Engineer: What is the target?

Analyst: A phage tail assembly chaperone from Pseudomonas, possibly just one domain of it. The site combines helices with loop residues, offering hydrophobic side chains alongside arginines and other polar groups. Structures and binding effects here are computed from modelled interfaces, not measured.

Engineer: The target sequence is: ELASRQWLRERHRDEQDLGRPTTLTNELFTELLAYLQALRDWPQTEAFPDSLLRPAPPSWIDLYTQ

The starting design, a 94-residue minibinder, is: SKYHRRAMAAEANGASAKELQDFINELNGVIEDLASSIYKYSKMITKLEAMAKGGDGKILRRIAKLQRESDGMMAFLLELQDLVEFLEKLIAAQ

Structure prediction before any mutation:
């Protein structure tokens, strides 16, 4: 699941580099980046390793990952 | 991953609660090692980002490499947490 979300970030960047219409709007892309950054920071928080407190993906993420 | 296959085999073979707990302890150790590595990468990336203000291509390539490695470590960490949860449920079902 996480790998597909990381791939979605890379897809957006590739689409921008190729000058194609992007799959995600800039707003959704920003939310994706914030989520991935929060996950990277999570092991350094007092909440780690409690998976109930792990940053959650954006609510819309399943519309774009399969 | 090899851990995923081991978890599936443990279920299929009816592993004991002790065997399951030993496996969970092993996974938690790897999770801790991954968390430590991700933290180190985060600090290195922050320092390199400060140095890259002038657009140094060599530094930017190092940042990208560290980001890719950190992304991989995070993906693996989350897989292992899912396996720990799976194994805990197997123990609870006994």
């Amino acid at each position: 699941e996480l790998a597909s979300r990381q791939w979605l970030r890379e897809r957006h960047r590739d689409e921008q580099d190729l000058g194609r219409p992007t799959t995600l709007t800039n707003e959704l892309f920003t939310e994706l980046l914030a989520y991935l950054q929060a996950l990277r920071d999570w092991p350094q928080t007092e909440a780690f390793p409690d998976s109930l407190l792990r940053p959650a993906p954006p609510s819309w993420i399943d519309l774009y990952t399969q | 991953s090899k851990y995923h296959r081991r978890a599936m085999a443990a279920e299929a073979n009816g592993a004991s609660a002790k065997e399951l707990q030993d496996f969970i302890n092993e996974l938690n150790g790897v999770i801790e090692d991954l968390a430590s590595s991700i933290y180190k990468y985060s600090k290195m990336i922050t320092k390199l980002e400060a140095m890259a203000k002038g657009g140094d291509g060599k530094i930017l390539r190092r940042i990208a490499k560290l980001q890719r490695e950190s992304d991989g470590m995070m993906a693996f960490l989350l897989e292992l947490q899912d396996l720990v949860e799976f194994l805990e449920k197997l123990i609870a079902a006994q």

How do they meet?

Analyst: From the binder's second helix, Ile31 and Ala35 lie against target Phe48, and Tyr39 against Gln44. Its third helix contributes Asp71, Met74, Leu77, Leu78, Gln81 and Glu85. Each candidate mutates the template, meaning the best design so far.

Engineer: How would mutating binder Met74 to Tyr change engagement with the target?

Analyst: It is predicted to weaken it. Methionine nestles against target Leu2, Leu39 and Pro43, while tyrosine yields no reliable pose. A rigid ring may not fit where a flexible chain does.

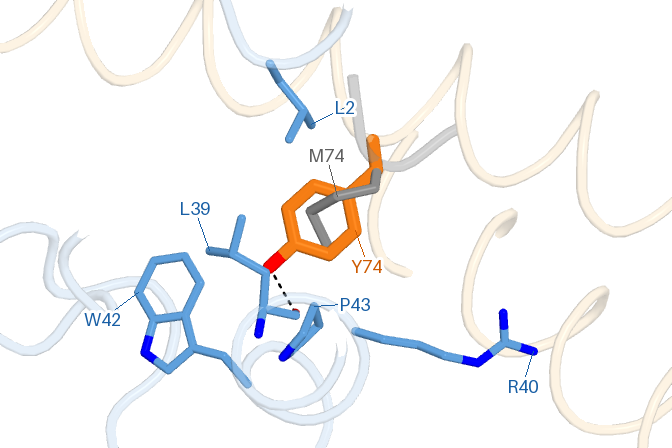
Met74 to Tyr near target Leu2, Leu39 and Pro43, with the old side chain gray, the new one orange and target residues blue. Only one of the repeated predictions is pictured each time, with dashes for its possible hydrogen bonds; the text goes by what most predictions agree on, which may be fewer bonds.

Engineer: Does binding rise after Glu85 to Lys?

Analyst: No, predicted binding falls. Glutamate hydrogen-bonds to target Ser51, and the lysine variant has no dependable placement. Lysine cannot accept that bond, and its positive charge may be unwelcome near target Arg54.

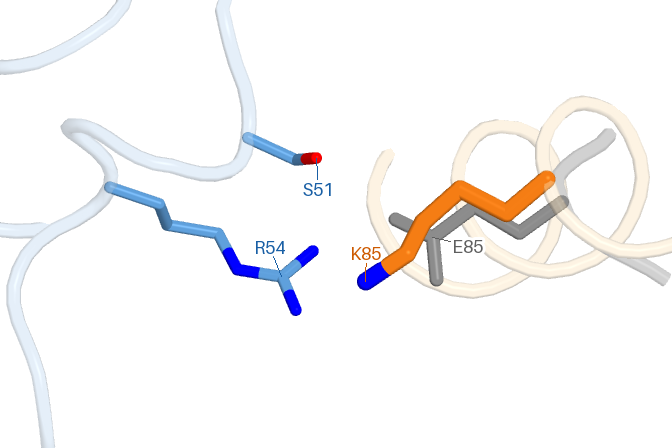
Glu85 to Lys, with target Ser51 and Arg54.

Engineer: Does the Ala35 to Val candidate gain or lose affinity?

Analyst: Neither; predicted affinity is about the same, so the template stays. Valine keeps target Phe48 and reaches Pro43. Binder Met74 trades target Leu2 for Trp42, and binder Gln81 loses its hydrogen bond to Arg54. Gains and losses seem to cancel.

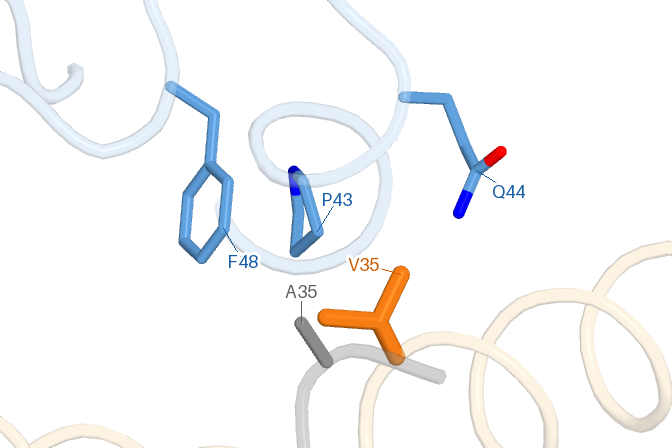
Ala35 to Val, with target Pro43, Gln44 and Phe48.

Engineer: Does Leu78 to Tyr damage binding?

Analyst: It doesn't; predicted binding improves greatly, and this becomes the template. Tyrosine keeps leucine's contacts with target Leu2, Leu39 and Arg54, adds Trp42, and hydrogen-bonds to the Leu39 backbone. The ring probably fills spare room while its hydroxyl anchors it. Elsewhere, binder Ala35 gains a backbone hydrogen bond to target Gln44, Ser70 bonds to Arg40, and Met74 exchanges Pro43 for Arg40.

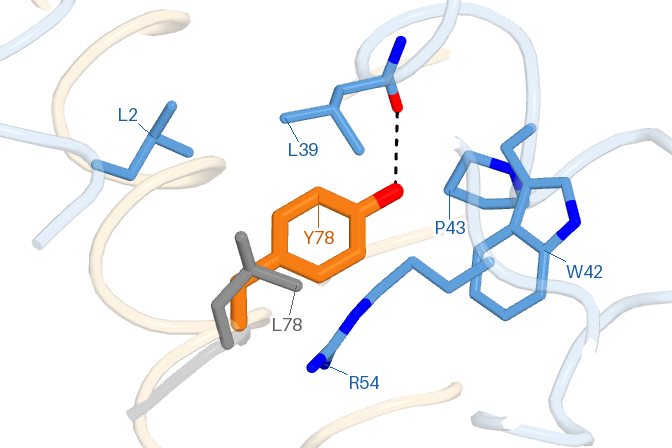
Leu78 to Tyr, with target Leu2, Leu39, Trp42 and Arg54.

Engineer: What would Met74 to Trp do to engagement?

Analyst: It weakens it sharply in the prediction. Methionine now sits against target Leu2, Leu39 and Arg40, and no credible pose emerges with tryptophan. Its double ring is probably too bulky there.

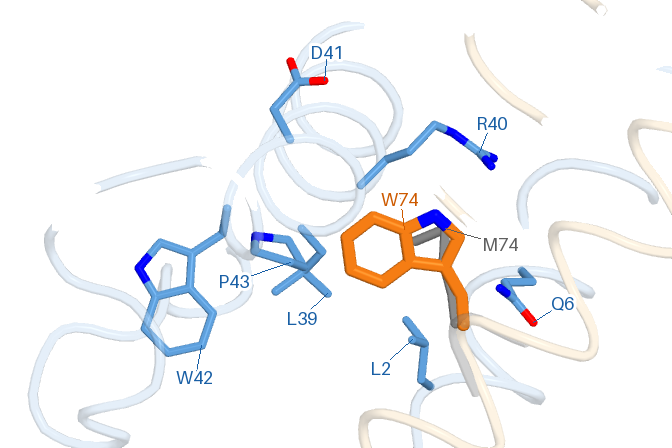
Met74 to Trp laid onto the earlier design's pose, with target Leu2, Leu39 and Arg40.

Engineer: Is binding higher after Leu77 to Phe?

Analyst: No, computed binding drops steeply. Leucine only grazes target Pro43 and Phe48, yet phenylalanine leaves the pose uncertain. Light contact need not mean room for a ring.

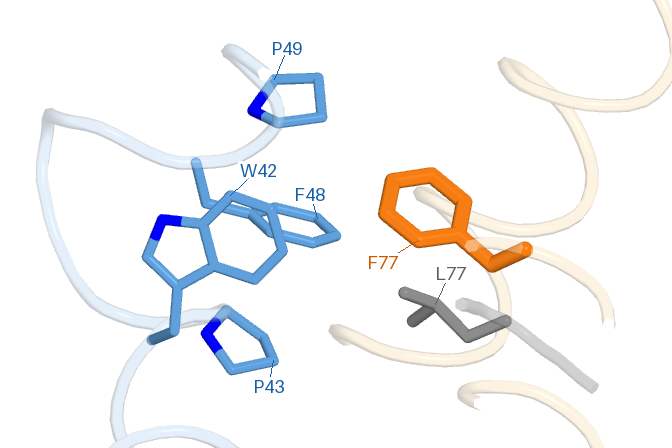
Leu77 to Phe, with target Pro43 and Phe48.

Engineer: Is affinity gained or lost with Met74 to Phe?

Analyst: Much predicted affinity is lost. Methionine's fit against target Leu2, Leu39 and Arg40 again gives way to an unreliable pose. Phenylalanine has no polar group, so shape looks like the problem these aromatics share.

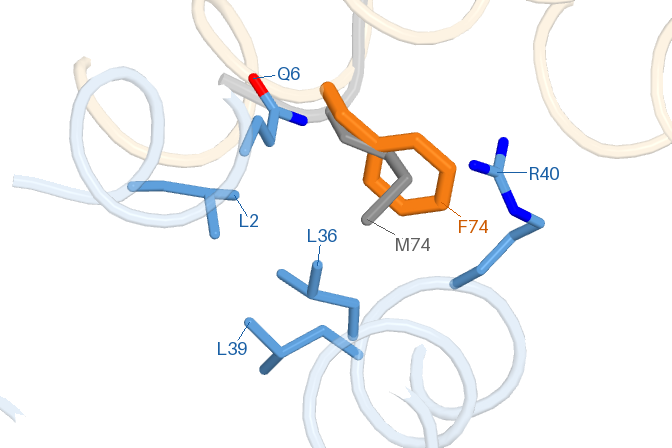
Met74 to Phe laid onto the earlier design's pose, with target Leu2, Leu39 and Arg40.

Engineer: Does mutating binder Tyr39 to Thr harm binding?

Analyst: It does; modelled binding suffers. Threonine still touches target Gln44, but binder Ala35 loses its backbone hydrogen bond to that residue. The larger ring may help hold Gln44 in position.

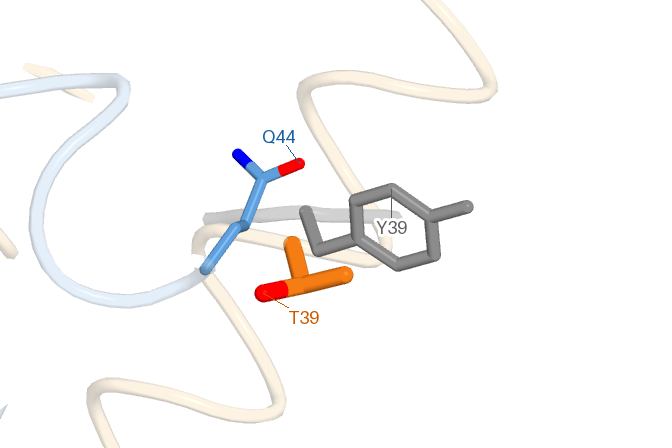
Tyr39 to Thr, with target Gln44.

Engineer: How would Leu20 to Asn together with Phe76 to Ala affect engagement?

Analyst: The pair is predicted to strengthen it, and both enter the template. Neither position, in the second and third helices respectively, touches the target steadily before or after. Contacts don't explain the gain, and neither mutation can be credited alone.

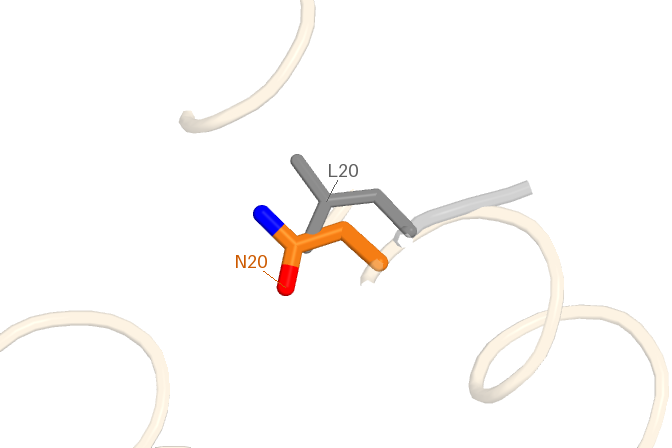
Leu20 to Asn, with no target residue close enough to draw.

Engineer: Does binding go up with Ser42 to Lys?

Analyst: No, it is predicted to fall a long way. Serine has no steady target contact, whereas lysine brushes Gln44 and the binder shifts. Binder Ala35 picks up target Phe48 and Pro49, and Met74 regains Pro43. But Ile31 leaves Phe48, and both Tyr39 and the Ala35 backbone lose Gln44. The long, charged chain may dislodge the second helix.

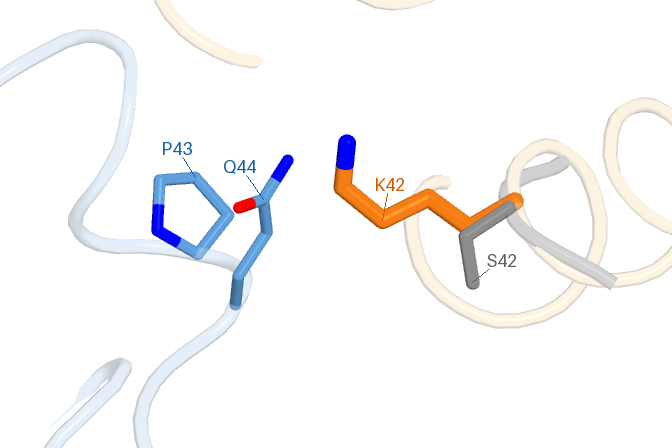
Ser42 to Lys with the old binder laid onto the new pose, beside target Pro43 and Gln44.

Engineer: Does the Leu77 to Trp candidate gain affinity or lose it?

Analyst: It loses heavily in predicted affinity. Leucine's faint touch on target Pro43 and Phe48 is replaced by no convincing arrangement at all. As with phenylalanine, crowding is a plausible cause.

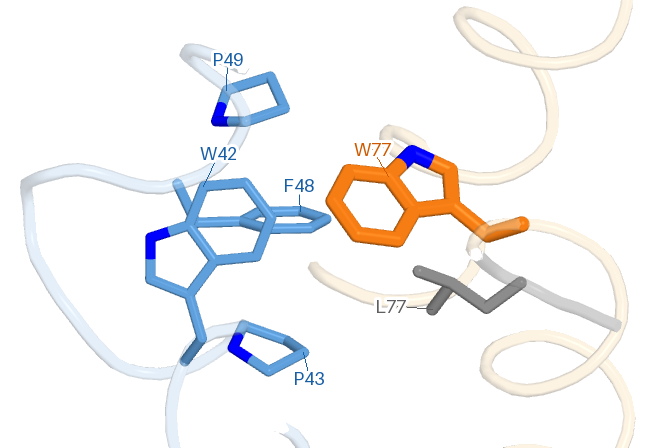
Leu77 to Trp, with target Pro43 and Phe48.

Engineer: Is binder Lys43 to Val damaging?

Analyst: It isn't; computed binding is roughly stable. Neither side chain keeps contact with the target from this second-helix position. The template retains lysine.

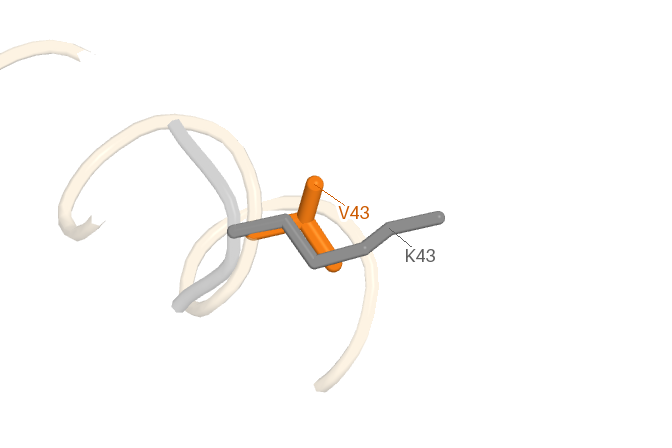
Lys43 to Val, with no target residue near enough to draw.

Engineer: How does Ser70 to Ile alter engagement?

Analyst: It strengthens predicted engagement and is carried forward. Serine's hydrogen bond to target Arg40 becomes packing against that residue. Binder Asp71 loses its salt bridge to Arg40, while Ala35 regains target Phe48. Arginine has a hydrocarbon stem, and covering it may be worth more than exposed polar bonds.

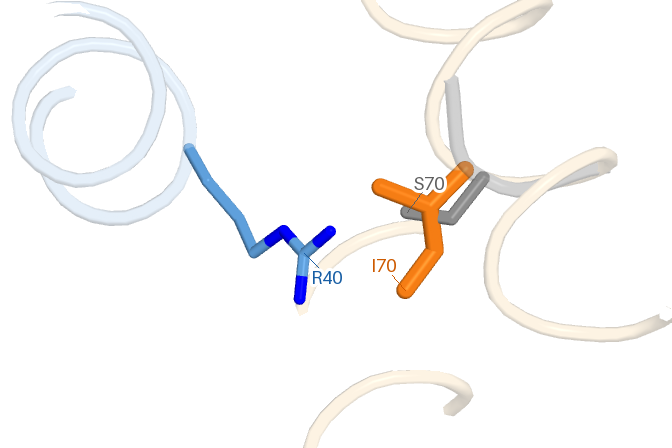
Ser70 to Ile, with target Arg40.

Engineer: On this template, does binding rise after Leu77 to Phe?

Analyst: No, predicted binding again falls sharply. Leucine now rests against target Phe48, and phenylalanine gives no trustworthy pose. The space still appears unsuited to a ring.

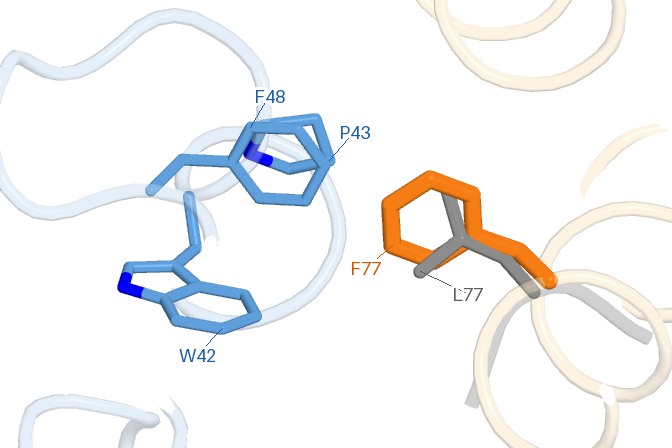
Leu77 to Phe, with target Trp42, Pro43 and Phe48.

Engineer: Does binder Tyr39 to Phe gain or lose affinity?

Analyst: Neither; expected affinity is essentially conserved, and tyrosine stays. Both rings lie against target Gln44. Taken with the threonine result, this suggests the ring matters more than the hydroxyl.

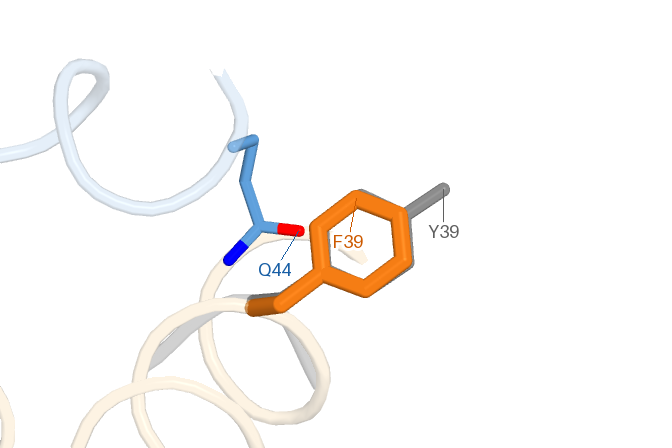
Tyr39 to Phe, with target Gln44.

Engineer: With Ile70 in place, does Lys43 to Val hurt binding?

Analyst: It does; predicted binding suffers badly. Lysine still has no steady target contact, yet the valine variant cannot be placed with confidence. Contacts don't explain why a previously neutral mutation now costs so much, so tolerance on one template may not transfer to another.

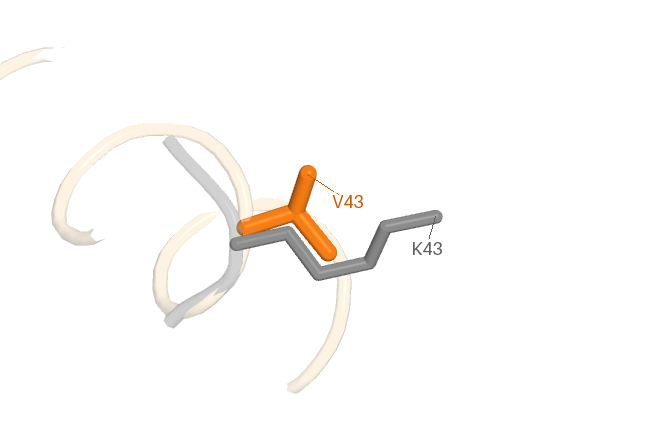
Lys43 to Val laid onto the earlier design's pose, with no target residue close enough to draw.

Engineer: How would Ala35 to Ser change engagement?

Analyst: It weakens modelled engagement. Serine keeps the backbone hydrogen bond to target Gln44 but loses alanine's contact with Phe48, and binder Glu85 stops packing against Ser51. Since valine was tolerated earlier, this spot seems to prefer a nonpolar side chain.

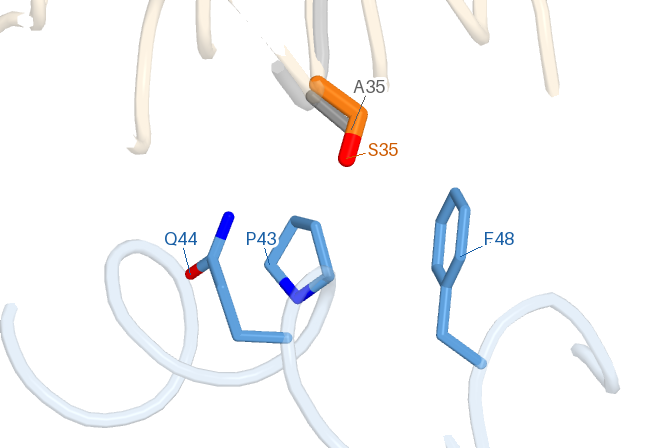
Ala35 to Ser, with target Gln44 and Phe48.

Engineer: Which design is best overall?

Analyst: The one combining Leu78 to Tyr, Leu20 to Asn, Phe76 to Ala and Ser70 to Ile. It is predicted to bind far better than the start, with a confidently modelled interface.

Its sequence is: SKYHRRAMAAEANGASAKENQDFINELNGVIEDLASSIYKYSKMITKLEAMAKGGDGKILRRIAKLQREIDGMMAALYELQDLVEFLEKLIAAQ

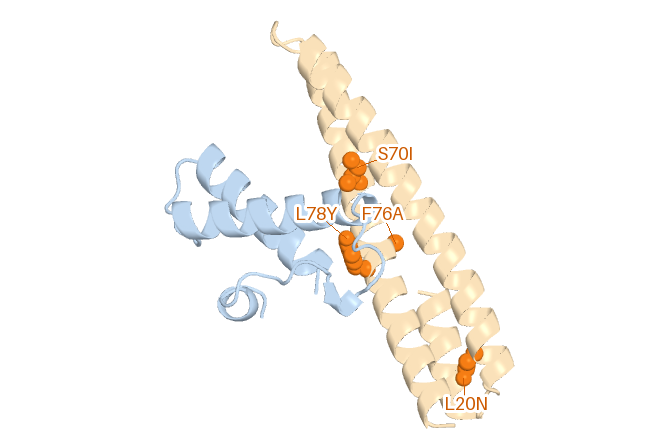
The final complex, with the target pale blue, the binder pale orange and side chains that differ from the start as orange spheres.

Engineer: So what does this target want from a binder?

Analyst: The predictions favor a hydrophobic center with aromatic bulk in selected places. Binder Tyr78 packs against target Leu2, Leu39, Trp42 and Arg54 and bonds to the Leu39 backbone. Beside it, they favor flexible Met74, Leu77 against target Phe48, and nonpolar Ile70 on Arg40. On the second helix, Ile31 and a small nonpolar residue at 35 cover Phe48, while an aromatic at 39 meets Gln44.

Polar contacts surround this center. Binder Asp71 engages target Gln6 and Arg9, though it lies near like-charged Glu10. Gln81 bonds to target Arg54 and the Pro49 backbone, Asp82 pairs with Arg54, and Glu85 bonds to Ser51. Of these polar positions, only 85 is tested by mutation.

The predictions argue against aromatics at binder positions 74 and 77, lysine at 42 or 85, serine at 35, threonine at 39, and valine at 43 once Ile70 is present.